The starting design is an antibody Fv directed at a DUF7661 domain-containing protein from Gammaproteobacteria. It sits against a helical stretch of the target and the neighboring loop, making contact mostly through its heavy chain. All structures and binding outcomes here are predictions, with no measured affinities behind them.

Target sequence: MKFDIYGRKILEVVRSNGEWLALYPGSGGTKRKAEDIVIPEHLSEDELEEYIADVFHEWATPERSEVRRV

Starting design: VH: QVQLQESGPGLVKPSETLSLTCTVSGGSIRFFSKSWVRQPPGKGLEWIGYIDYNGKTDYNPSLKSRLTISVDMSKSQFSLTLSSATAADTAVYYCAREQPLYGNGGLAYWGQGTLVTVSS VL: DIVMTQSPLSLPVTPGEPASISCRSSQSLLNSRGYSALAWYLQKPGQSPQLLIYLASKRASGVPDRFSGSGSGTDFTLKISRVEAEDVGVYYCMQYLQTPYTFGQGTRLEIK

Here is the predicted structure of the unmutated complex.
Amino acid sequence: MKFDIYGRKILEVVRSNGEWLALYPGSGGTKRKAEDIVIPEHLSEDELEEYIADVFHEWATPERSEVRRV
Amino acid sequence: QVQLQESGPGLVKPSETLSLTCTVSGGSIRFFSKSWVRQPPGKGLEWIGYIDYNGKTDYNPSLKSRLTISVDMSKSQFSLTLSSATAADTAVYYCAREQPLYGNGGLAYWGQGTLVTVSS
Amino acid sequence: DIVMTQSPLSLPVTPGEPASISCRSSQSLLNSRGYSALAWYLQKPGQSPQLLIYLASKRASGVPDRFSGSGSGTDFTLKISRVEAEDVGVYYCMQYLQTPYTFGQGTRLEIK
């Protein structure tokens, strides 16, 4: 799953070993662990968008006010 | 932008219950811990307690026997009650919510504060 | 309870000069992810506290880069590289590693 966070970054979220793994695109097409977010393992898939929106809500602007699944 | 606002009576009689509500807007009330903090006039800050996303509370031991924190998700509000009020409970009361950056970002969002005076 | 001790408690500063505030905890604030759960707040006269620094060294959104936090474990420092008139107020450190969360006594910064 991928989320466009207020037009600032794309976050990839993967369910792995009973946990949520959050990743950013890295140099040369590699992915790196997103250290600025910790996603609780008990969150359901349909709670992820609201959670991500709240974690990063300071990135919102009047022109880019949403987190969107892409 | 997450915004918090305290509401409740500014004057409470001794032995009665102090009751305050915090309304959260511009962000979720669900996922992050929500705290109360107080400051007696001219003095330092005292953390009162919090309620987390599971409804679990943790209270400052100094107040635990008189304290209840609760949440009403349908109204985007969380509340404080402090029973058996005394003059020592006179303070500015703040509600605050954590920021979750790096999993543990401290109390980042604060209300403007409301003075509660305990007096006959 | 983790006891937080600030020094100095009063800090008169000439505008344009640096300032430094120390905070010491009675036990380590290091969390399981390798961050120290220490925050710095400024309370300007008549206002609510505002977060300046979290996790010992990370600047909160909108905080000028003249503010910096450092330290680890039990010893922490807030520095202001060049004090401005708007920096007047009471500075608090707070530990949020474990409940009850506890504040230092406050450091009153004033222009002399």

Numbering runs sequentially along each chain, rather than by an antibody scheme. In CDR-H1, heavy-chain Arg30 pairs with target Glu47 and Glu50, while heavy-chain Phe31 and Phe32 lie against the helix around target Tyr51. CDR-H3 reaches target Glu35 and Asp36 in the loop and Asp54 through Glu58 in the helical stretch. Each variant is built on, and compared with, the working design, the best one so far.

## Variant 1

Q: Estimate whether heavy-chain Arg30Asn improves, impairs, or maintains binding.

A: It likely impairs binding severely, and the working design stays. Arg30 forms salt bridges with target Glu47 and Glu50, whereas the variant has no reliable pose. Asparagine is short and neutral, which suggests that this acidic patch needs a long, positive partner.

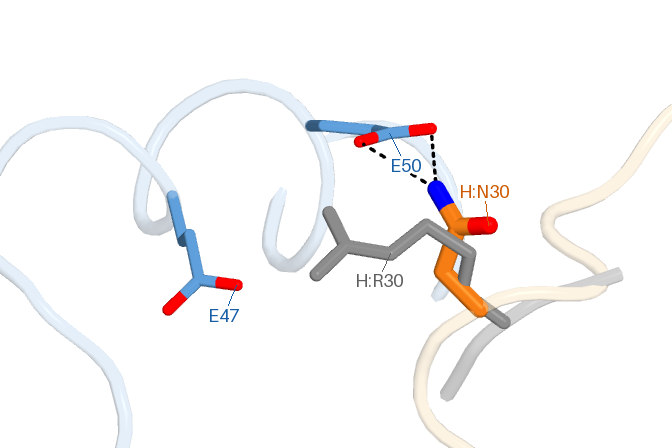
Heavy-chain Arg30Asn beside target Glu47 and Glu50, with the old side chain gray, the new one orange and target residues blue. Dashes in these pictures mark polar contacts in a single prediction; a bond that most other predictions lack is treated as absent in the text.

## Variant 2

Q: True or false: with heavy-chain Ser28Leu, Phe32Asn and Tyr102Gln, the binder no longer binds as well as the working design.

A: True; predicted binding is far weaker, and all three are dropped. Ser28 makes a backbone hydrogen bond to target Asp54, and Phe32 rests on target Tyr51, Asp54 and Val55. Tyr102 lies against target Glu35 and Asp36, bonding backbone to backbone with the latter. The variant cannot be placed confidently. Losing two aromatic rings may explain this, but no single mutation can be blamed.

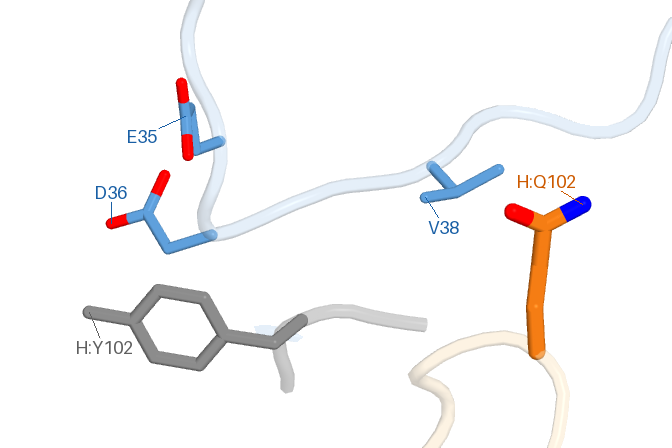
Heavy-chain Tyr102Gln near target Glu35, Asp36 and Val38, with the variant laid onto the earlier design's pose.

## Variant 3

Q: Would heavy-chain Pro100Leu tighten or loosen the grip on the target?

A: Tighten it, the prediction says, so it enters the working design. In CDR-H3, Pro100 touches target Val55, while Leu100 reaches target Tyr51. Light-chain Arg33 also settles against target Val38, although heavy-chain Phe32 leaves target Tyr51 and Val55. Leucine's longer nonpolar side chain plausibly suits this hydrophobic face of the helix.

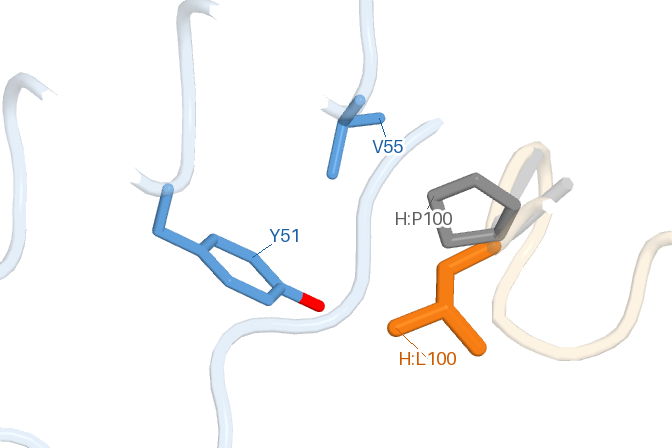
Heavy-chain Pro100Leu with target Tyr51 and Val55.

## Variant 4

Q: Is binding to the target worse or better with heavy-chain Gly27Ile?

A: Better, as computed, and the mutation is kept. Gly27 only grazes target Asp54, but Ile27 lies against both Asp54 and His57, probably filling space that glycine leaves empty. Heavy-chain Leu100 gains target Val55, while heavy-chain Val2 stops packing on target His57 and heavy-chain Phe32 leaves target Asp54.

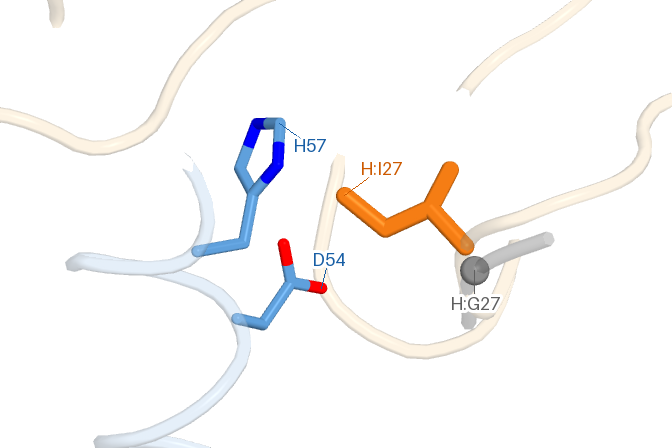
Heavy-chain Gly27Ile with target Asp54 and His57.

## Variant 5

Q: Would the binder bind better or worse after heavy-chain Ile27Tyr and Arg97Gln plus light-chain Ser61Arg?

A: Much worse, by prediction, so none is kept. Ile27 covers target Asp54 and His57, Arg97 forms a salt bridge with target Asp54, and Ser61 hydrogen-bonds to target Glu58. No dependable pose emerges for the variant. Crowding by tyrosine or arginine could contribute, as could the lost charge at position 97.

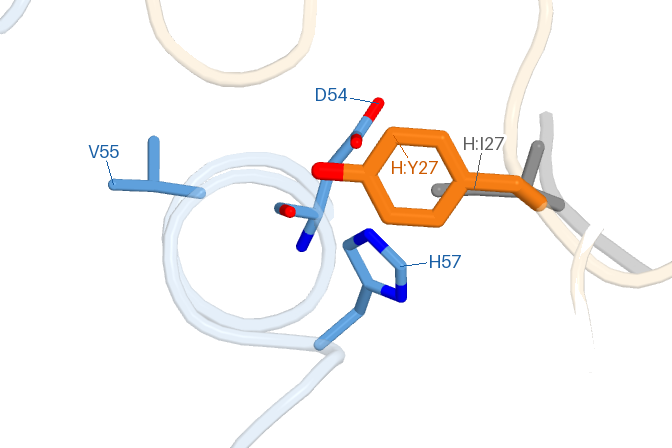
Heavy-chain Ile27Tyr near target Asp54, Val55 and His57, with the variant laid onto the earlier design's pose.

## Variant 6

Q: Does heavy-chain Gln99Asn make this a weaker binder?

A: Not weaker, just about equivalent in the prediction, and the working design keeps glutamine. Gln99 has no lasting contact with the target, and Asn99 merely brushes target Val55. Shortening the amide side chain seems to matter little in this setting.

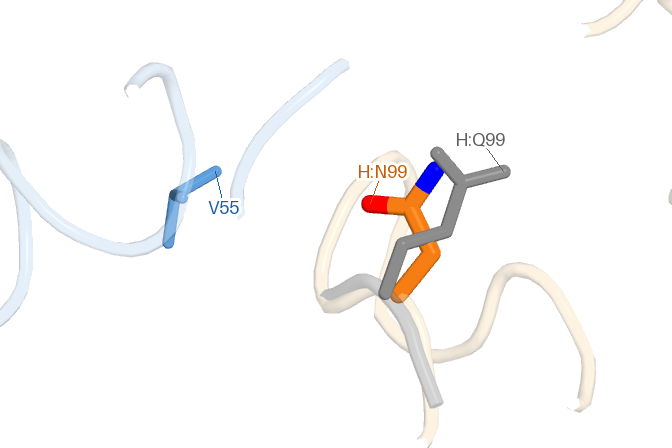
Heavy-chain Gln99Asn near target Val55.

## Variant 7

Q: Estimate whether light-chain Arg33Lys improves, impairs, or maintains binding.

A: It likely impairs binding, so arginine stays. This CDR-L1 arginine hydrogen-bonds to the backbone of target Glu35 and leans on target Val38. Lysine loses those contacts and ends up near the target's own Lys33, a like charge. Arginine's reach and broad hydrogen-bonding tip appear to matter beyond its charge.

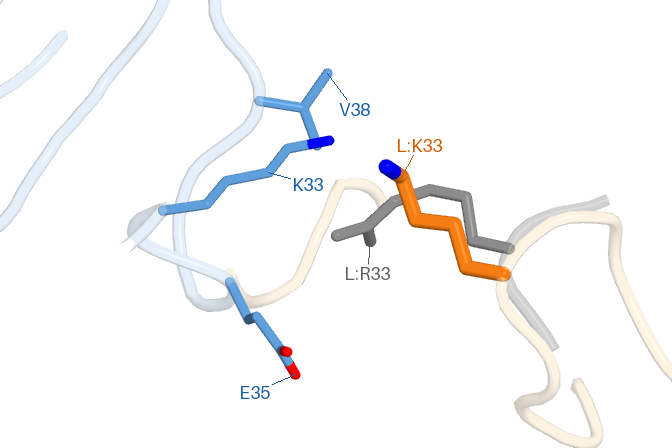
Light-chain Arg33Lys with target Lys33, Glu35 and Val38.

## Variant 8

Q: True or false: with heavy-chain Phe31Met, the binder no longer binds as well as the working design.

A: True; it is expected to bind far less well and is set aside. Phe31 presses against target Glu50 and Tyr51, while the methionine variant finds no convincing position. Both side chains are hydrophobic, so the rigid, flat ring is probably what this surface needs.

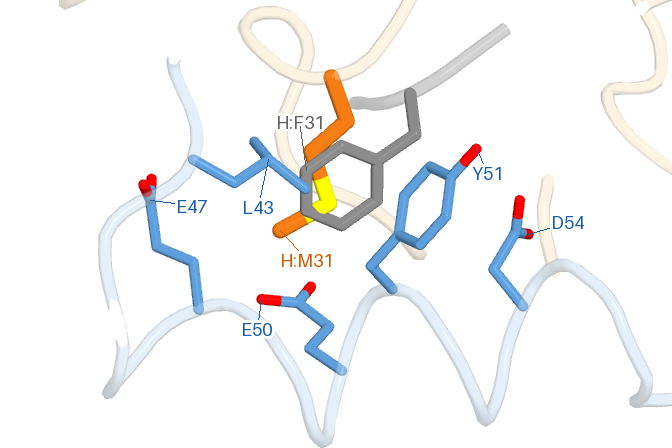
Heavy-chain Phe31Met with target Leu43, Glu47, Glu50, Tyr51 and Asp54.

## Variant 9

Q: Would heavy-chain Leu100Tyr, Leu101Met and Gly103Leu tighten or loosen the grip?

A: Loosen it greatly, as modelled, and the working design is unchanged. Leu100 sits on target Tyr51 and Val55, Leu101 sits on target Val55 and Phe56, and Gly103 skims target Val38. The variant's placement is uncertain. Added bulk may overfill the space around CDR-H3, though the individual effects cannot be separated.

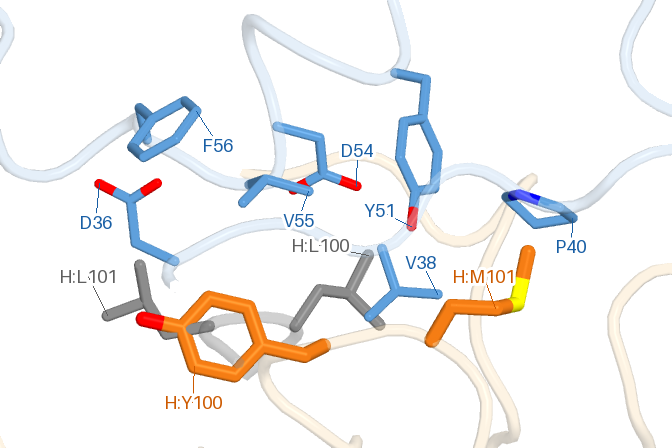
Heavy-chain Leu100Tyr and Leu101Met with target residues including Tyr51, Val55 and Phe56.

## Variant 10

Q: Is binding worse or better with heavy-chain Leu100Asn?

A: Worse, by prediction, so leucine remains. Its packing on target Tyr51 and Val55 gives way to glancing contact with those residues and Asp36. Heavy-chain Ile27 also loses target Asp54, and heavy-chain Tyr109 loses target His57. Heavy-chain Arg30 and Phe32 gain packing on target Glu50 and Tyr51, respectively, but this apparently cannot offset a polar amide on a nonpolar patch.

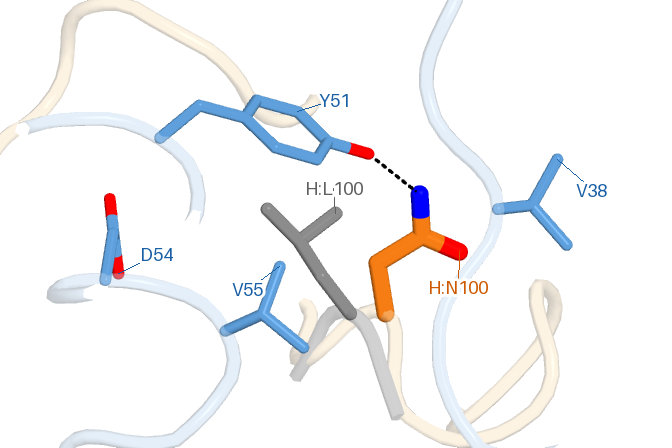
Heavy-chain Leu100Asn with target Val38, Tyr51, Asp54 and Val55.

## Variant 11

Q: Would the binder bind better or worse after heavy-chain Arg30Lys, Arg97Lys and Leu101Ile?

A: Better, the model suggests, and all three join the working design. Lys30 preserves the salt bridges to target Glu47 and Glu50. Ile101 stays on target Phe56 and trades Val55 for Asp36, while heavy-chain Val2 returns to target His57. Lys97 gives up arginine's salt bridge to target Asp54, so that bridge appears dispensable here. These contacts do not clearly explain the gain, and no one mutation earns the credit.

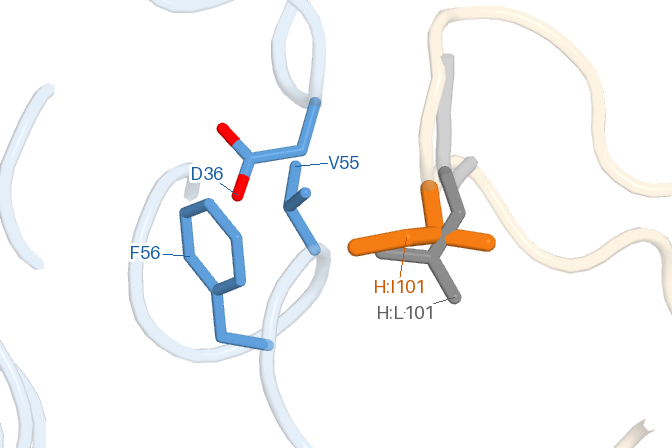
Heavy-chain Leu101Ile with target Asp36, Val55 and Phe56.

## Variant 12

Q: Do heavy-chain Ile101Thr and Tyr109Gly plus light-chain Ser61Thr make this a weaker binder?

A: Yes, a weaker one in the prediction, and they are discarded. Thr101 touches target Val55 in place of Asp36 and Phe56, and Gly109 loses tyrosine's hydrogen bond to target Glu58. Thr61 keeps serine's hydrogen bond and packing with target Glu58. The heavy-chain mutations are therefore the likelier causes.

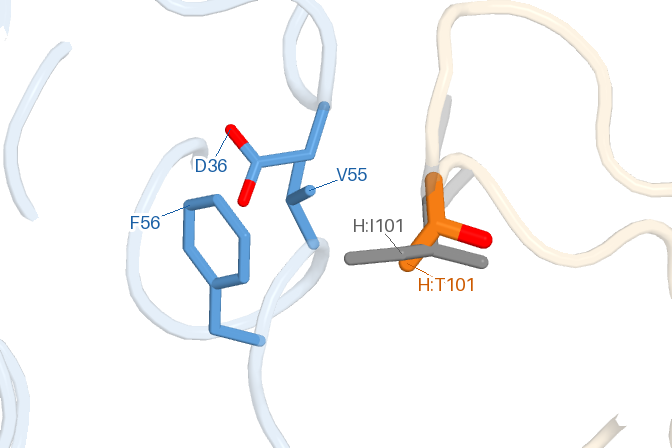
Heavy-chain Ile101Thr with target Asp36, Val55 and Phe56.

## Variant 13

Q: Estimate whether heavy-chain Ile101Asn improves, impairs, or maintains binding.

A: It likely impairs binding sharply, so isoleucine stays. Ile101 nestles against target Asp36 and Phe56, but with asparagine the binder has no trustworthy pose. Together with the threonine variant, this suggests that target Phe56 needs a nonpolar neighbor.

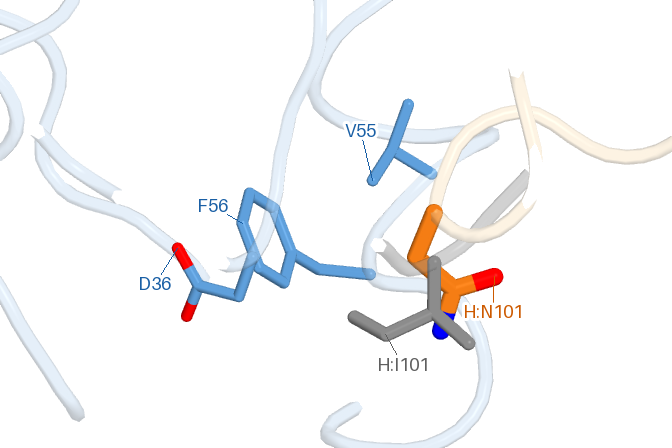
Heavy-chain Ile101Asn with target Asp36, Val55 and Phe56.

## Variant 14

Q: True or false: with heavy-chain Tyr53Phe, the binder no longer binds as well as the working design.

A: False; it should bind about as well, and tyrosine is retained. This CDR-H2 ring shifts its contact from target His42 to Pro40. Either ring finds a partner in the target's loop, so the hydroxyl seems to add little.

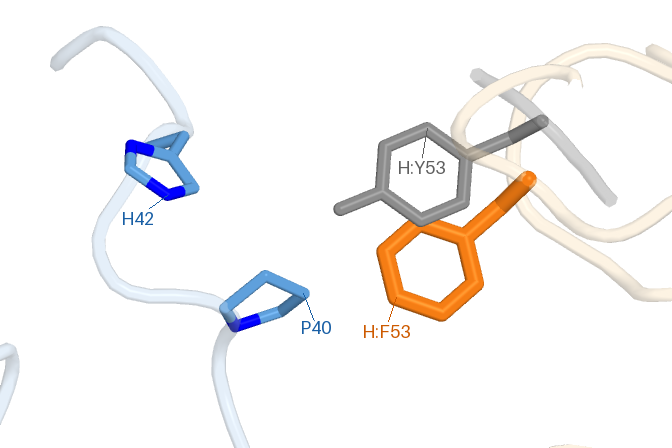
Heavy-chain Tyr53Phe with target Pro40 and His42.

## Variant 15

Q: Would light-chain Tyr35Lys tighten or loosen the grip?

A: Loosen it drastically, as computed, so it is not adopted. Tyr35 makes only faint contact with target Glu35, yet the lysine variant lacks a credible pose despite offering an opposite charge. The contacts do not explain so large a loss. The ring might support the neighboring binder loops.

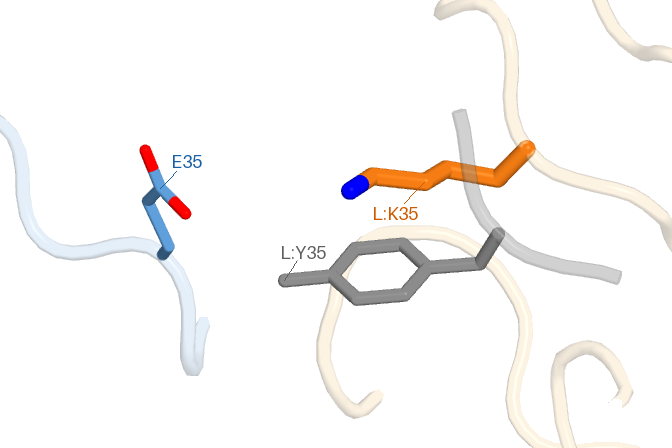
Light-chain Tyr35Lys near target Glu35.

## Variant 16

Q: Is binding worse or better with heavy-chain Leu100Glu and Tyr102Phe?

A: Worse, in the model, and neither is carried forward. Phe102 reproduces tyrosine's packing on target Glu35 and Asp36 and its backbone hydrogen bond with Asp36. Glu100 scarcely reaches target Tyr51 and Val55, which leucine covers. The glutamate is the likelier cause, since it places a negative charge on a hydrophobic patch with acidic neighbors.

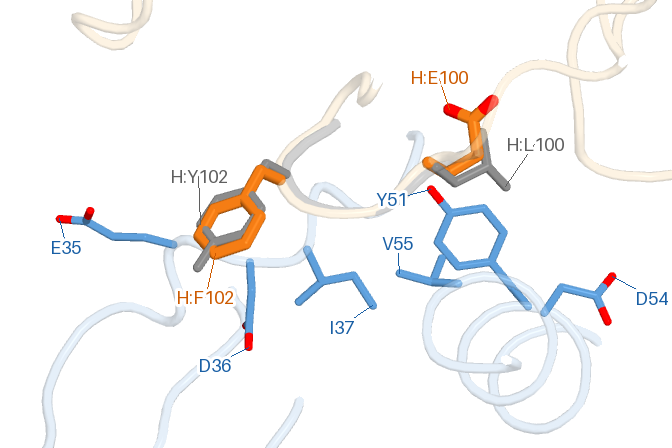
Heavy-chain Leu100Glu and Tyr102Phe with target Glu35, Asp36, Ile37, Tyr51, Asp54 and Val55.

## Variant 17

Q: Would the binder bind better or worse after light-chain Arg33Glu?

A: Worse, the prediction indicates, so arginine stays. Glutamate gains a salt bridge with target Lys33. However, it gives up arginine's salt bridge and backbone hydrogen bond to target Glu35, along with the packing on target Val38. As with lysine here, leaving those partners appears costly, even when the new charge pairing is favorable.

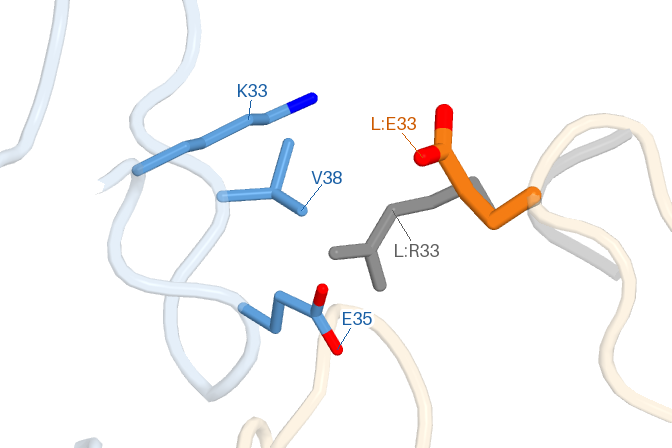
Light-chain Arg33Glu with target Lys33, Glu35 and Val38.

## Variant 18

Q: Do heavy-chain Gln99Asn and Gly105Thr make this a weaker binder?

A: Not weaker; it is predicted to be stronger, and both are kept. Where Gln99 has no steady partner, Asn99 hydrogen-bonds to target His57 and Glu58. Position 105 makes no sustained target contact before or after. Heavy-chain Val2 leaves target His57, and light-chain Ser61 loses its hydrogen bond to target Glu58. Gln99Asn alone changes little in variant 6, so Thr105 may shape the loop to position it, although the intervening mutations could also matter.

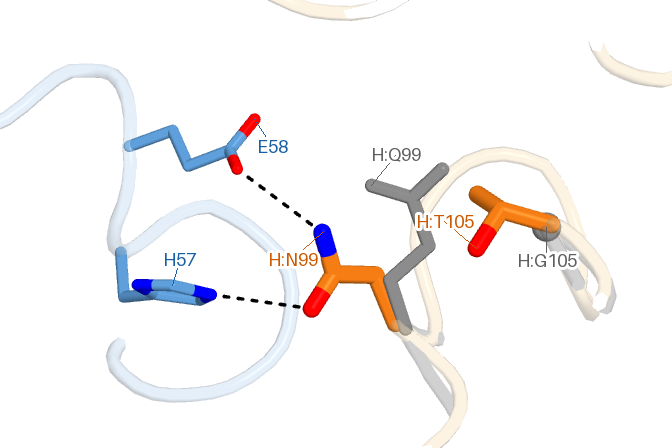
Heavy-chain Gln99Asn and Gly105Thr with target His57 and Glu58.

## The final design

Variant 18 is the best design overall. It has a confidently modelled interface and is predicted to bind far better than the start. It carries heavy-chain Gly27Ile, Arg30Lys, Arg97Lys, Gln99Asn, Pro100Leu, Leu101Ile and Gly105Thr, with the light chain unchanged.

Final design: VH: QVQLQESGPGLVKPSETLSLTCTVSGISIKFFSKSWVRQPPGKGLEWIGYIDYNGKTDYNPSLKSRLTISVDMSKSQFSLTLSSATAADTAVYYCAKENLIYGNTGLAYWGQGTLVTVSS VL: DIVMTQSPLSLPVTPGEPASISCRSSQSLLNSRGYSALAWYLQKPGQSPQLLIYLASKRASGVPDRFSGSGSGTDFTLKISRVEAEDVGVYYCMQYLQTPYTFGQGTRLEIK

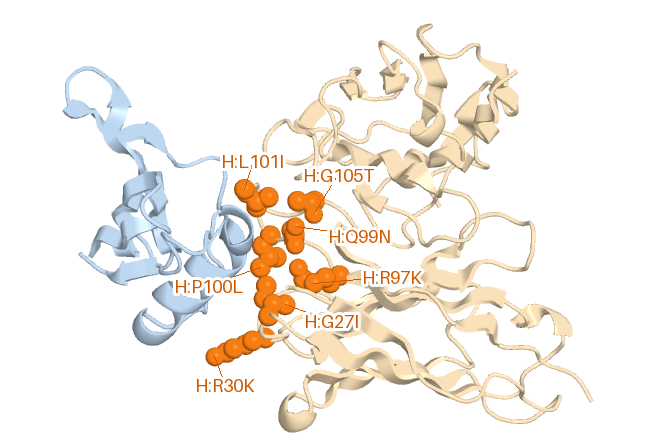
The whole final complex, with the target pale blue, the binder pale orange and side chains that differ from the start as orange spheres.

## What this target wants

The predictions favor close nonpolar packing along the target's helical stretch. Heavy-chain Phe31 lays a ring against target Glu50 and Tyr51. Branched aliphatic side chains suit the other packing sites: heavy-chain Ile27 on target Asp54 and His57, Leu100 on target Tyr51 and Val55, and Ile101 on target Phe56 and Trp59.

Around that core, they favor lysine or arginine at heavy-chain position 30 for target Glu47 and Glu50, and specifically arginine at light-chain position 33 for target Glu35 and Val38. Heavy-chain Asn99, accompanied by Thr105, hydrogen-bonds to target His57 and Glu58, with heavy-chain Tyr109 alongside. Aromatic rings at heavy-chain positions 53 and 102 cover the target's loop, and their hydroxyls look optional.

The predictions argue against polar side chains at heavy-chain positions 100 and 101, a short neutral one at 30, methionine at 31, and enlarging several CDR-H3 residues at once. They also favor keeping light-chain Tyr35, whose replacement by lysine is far more costly than its modest contact suggests.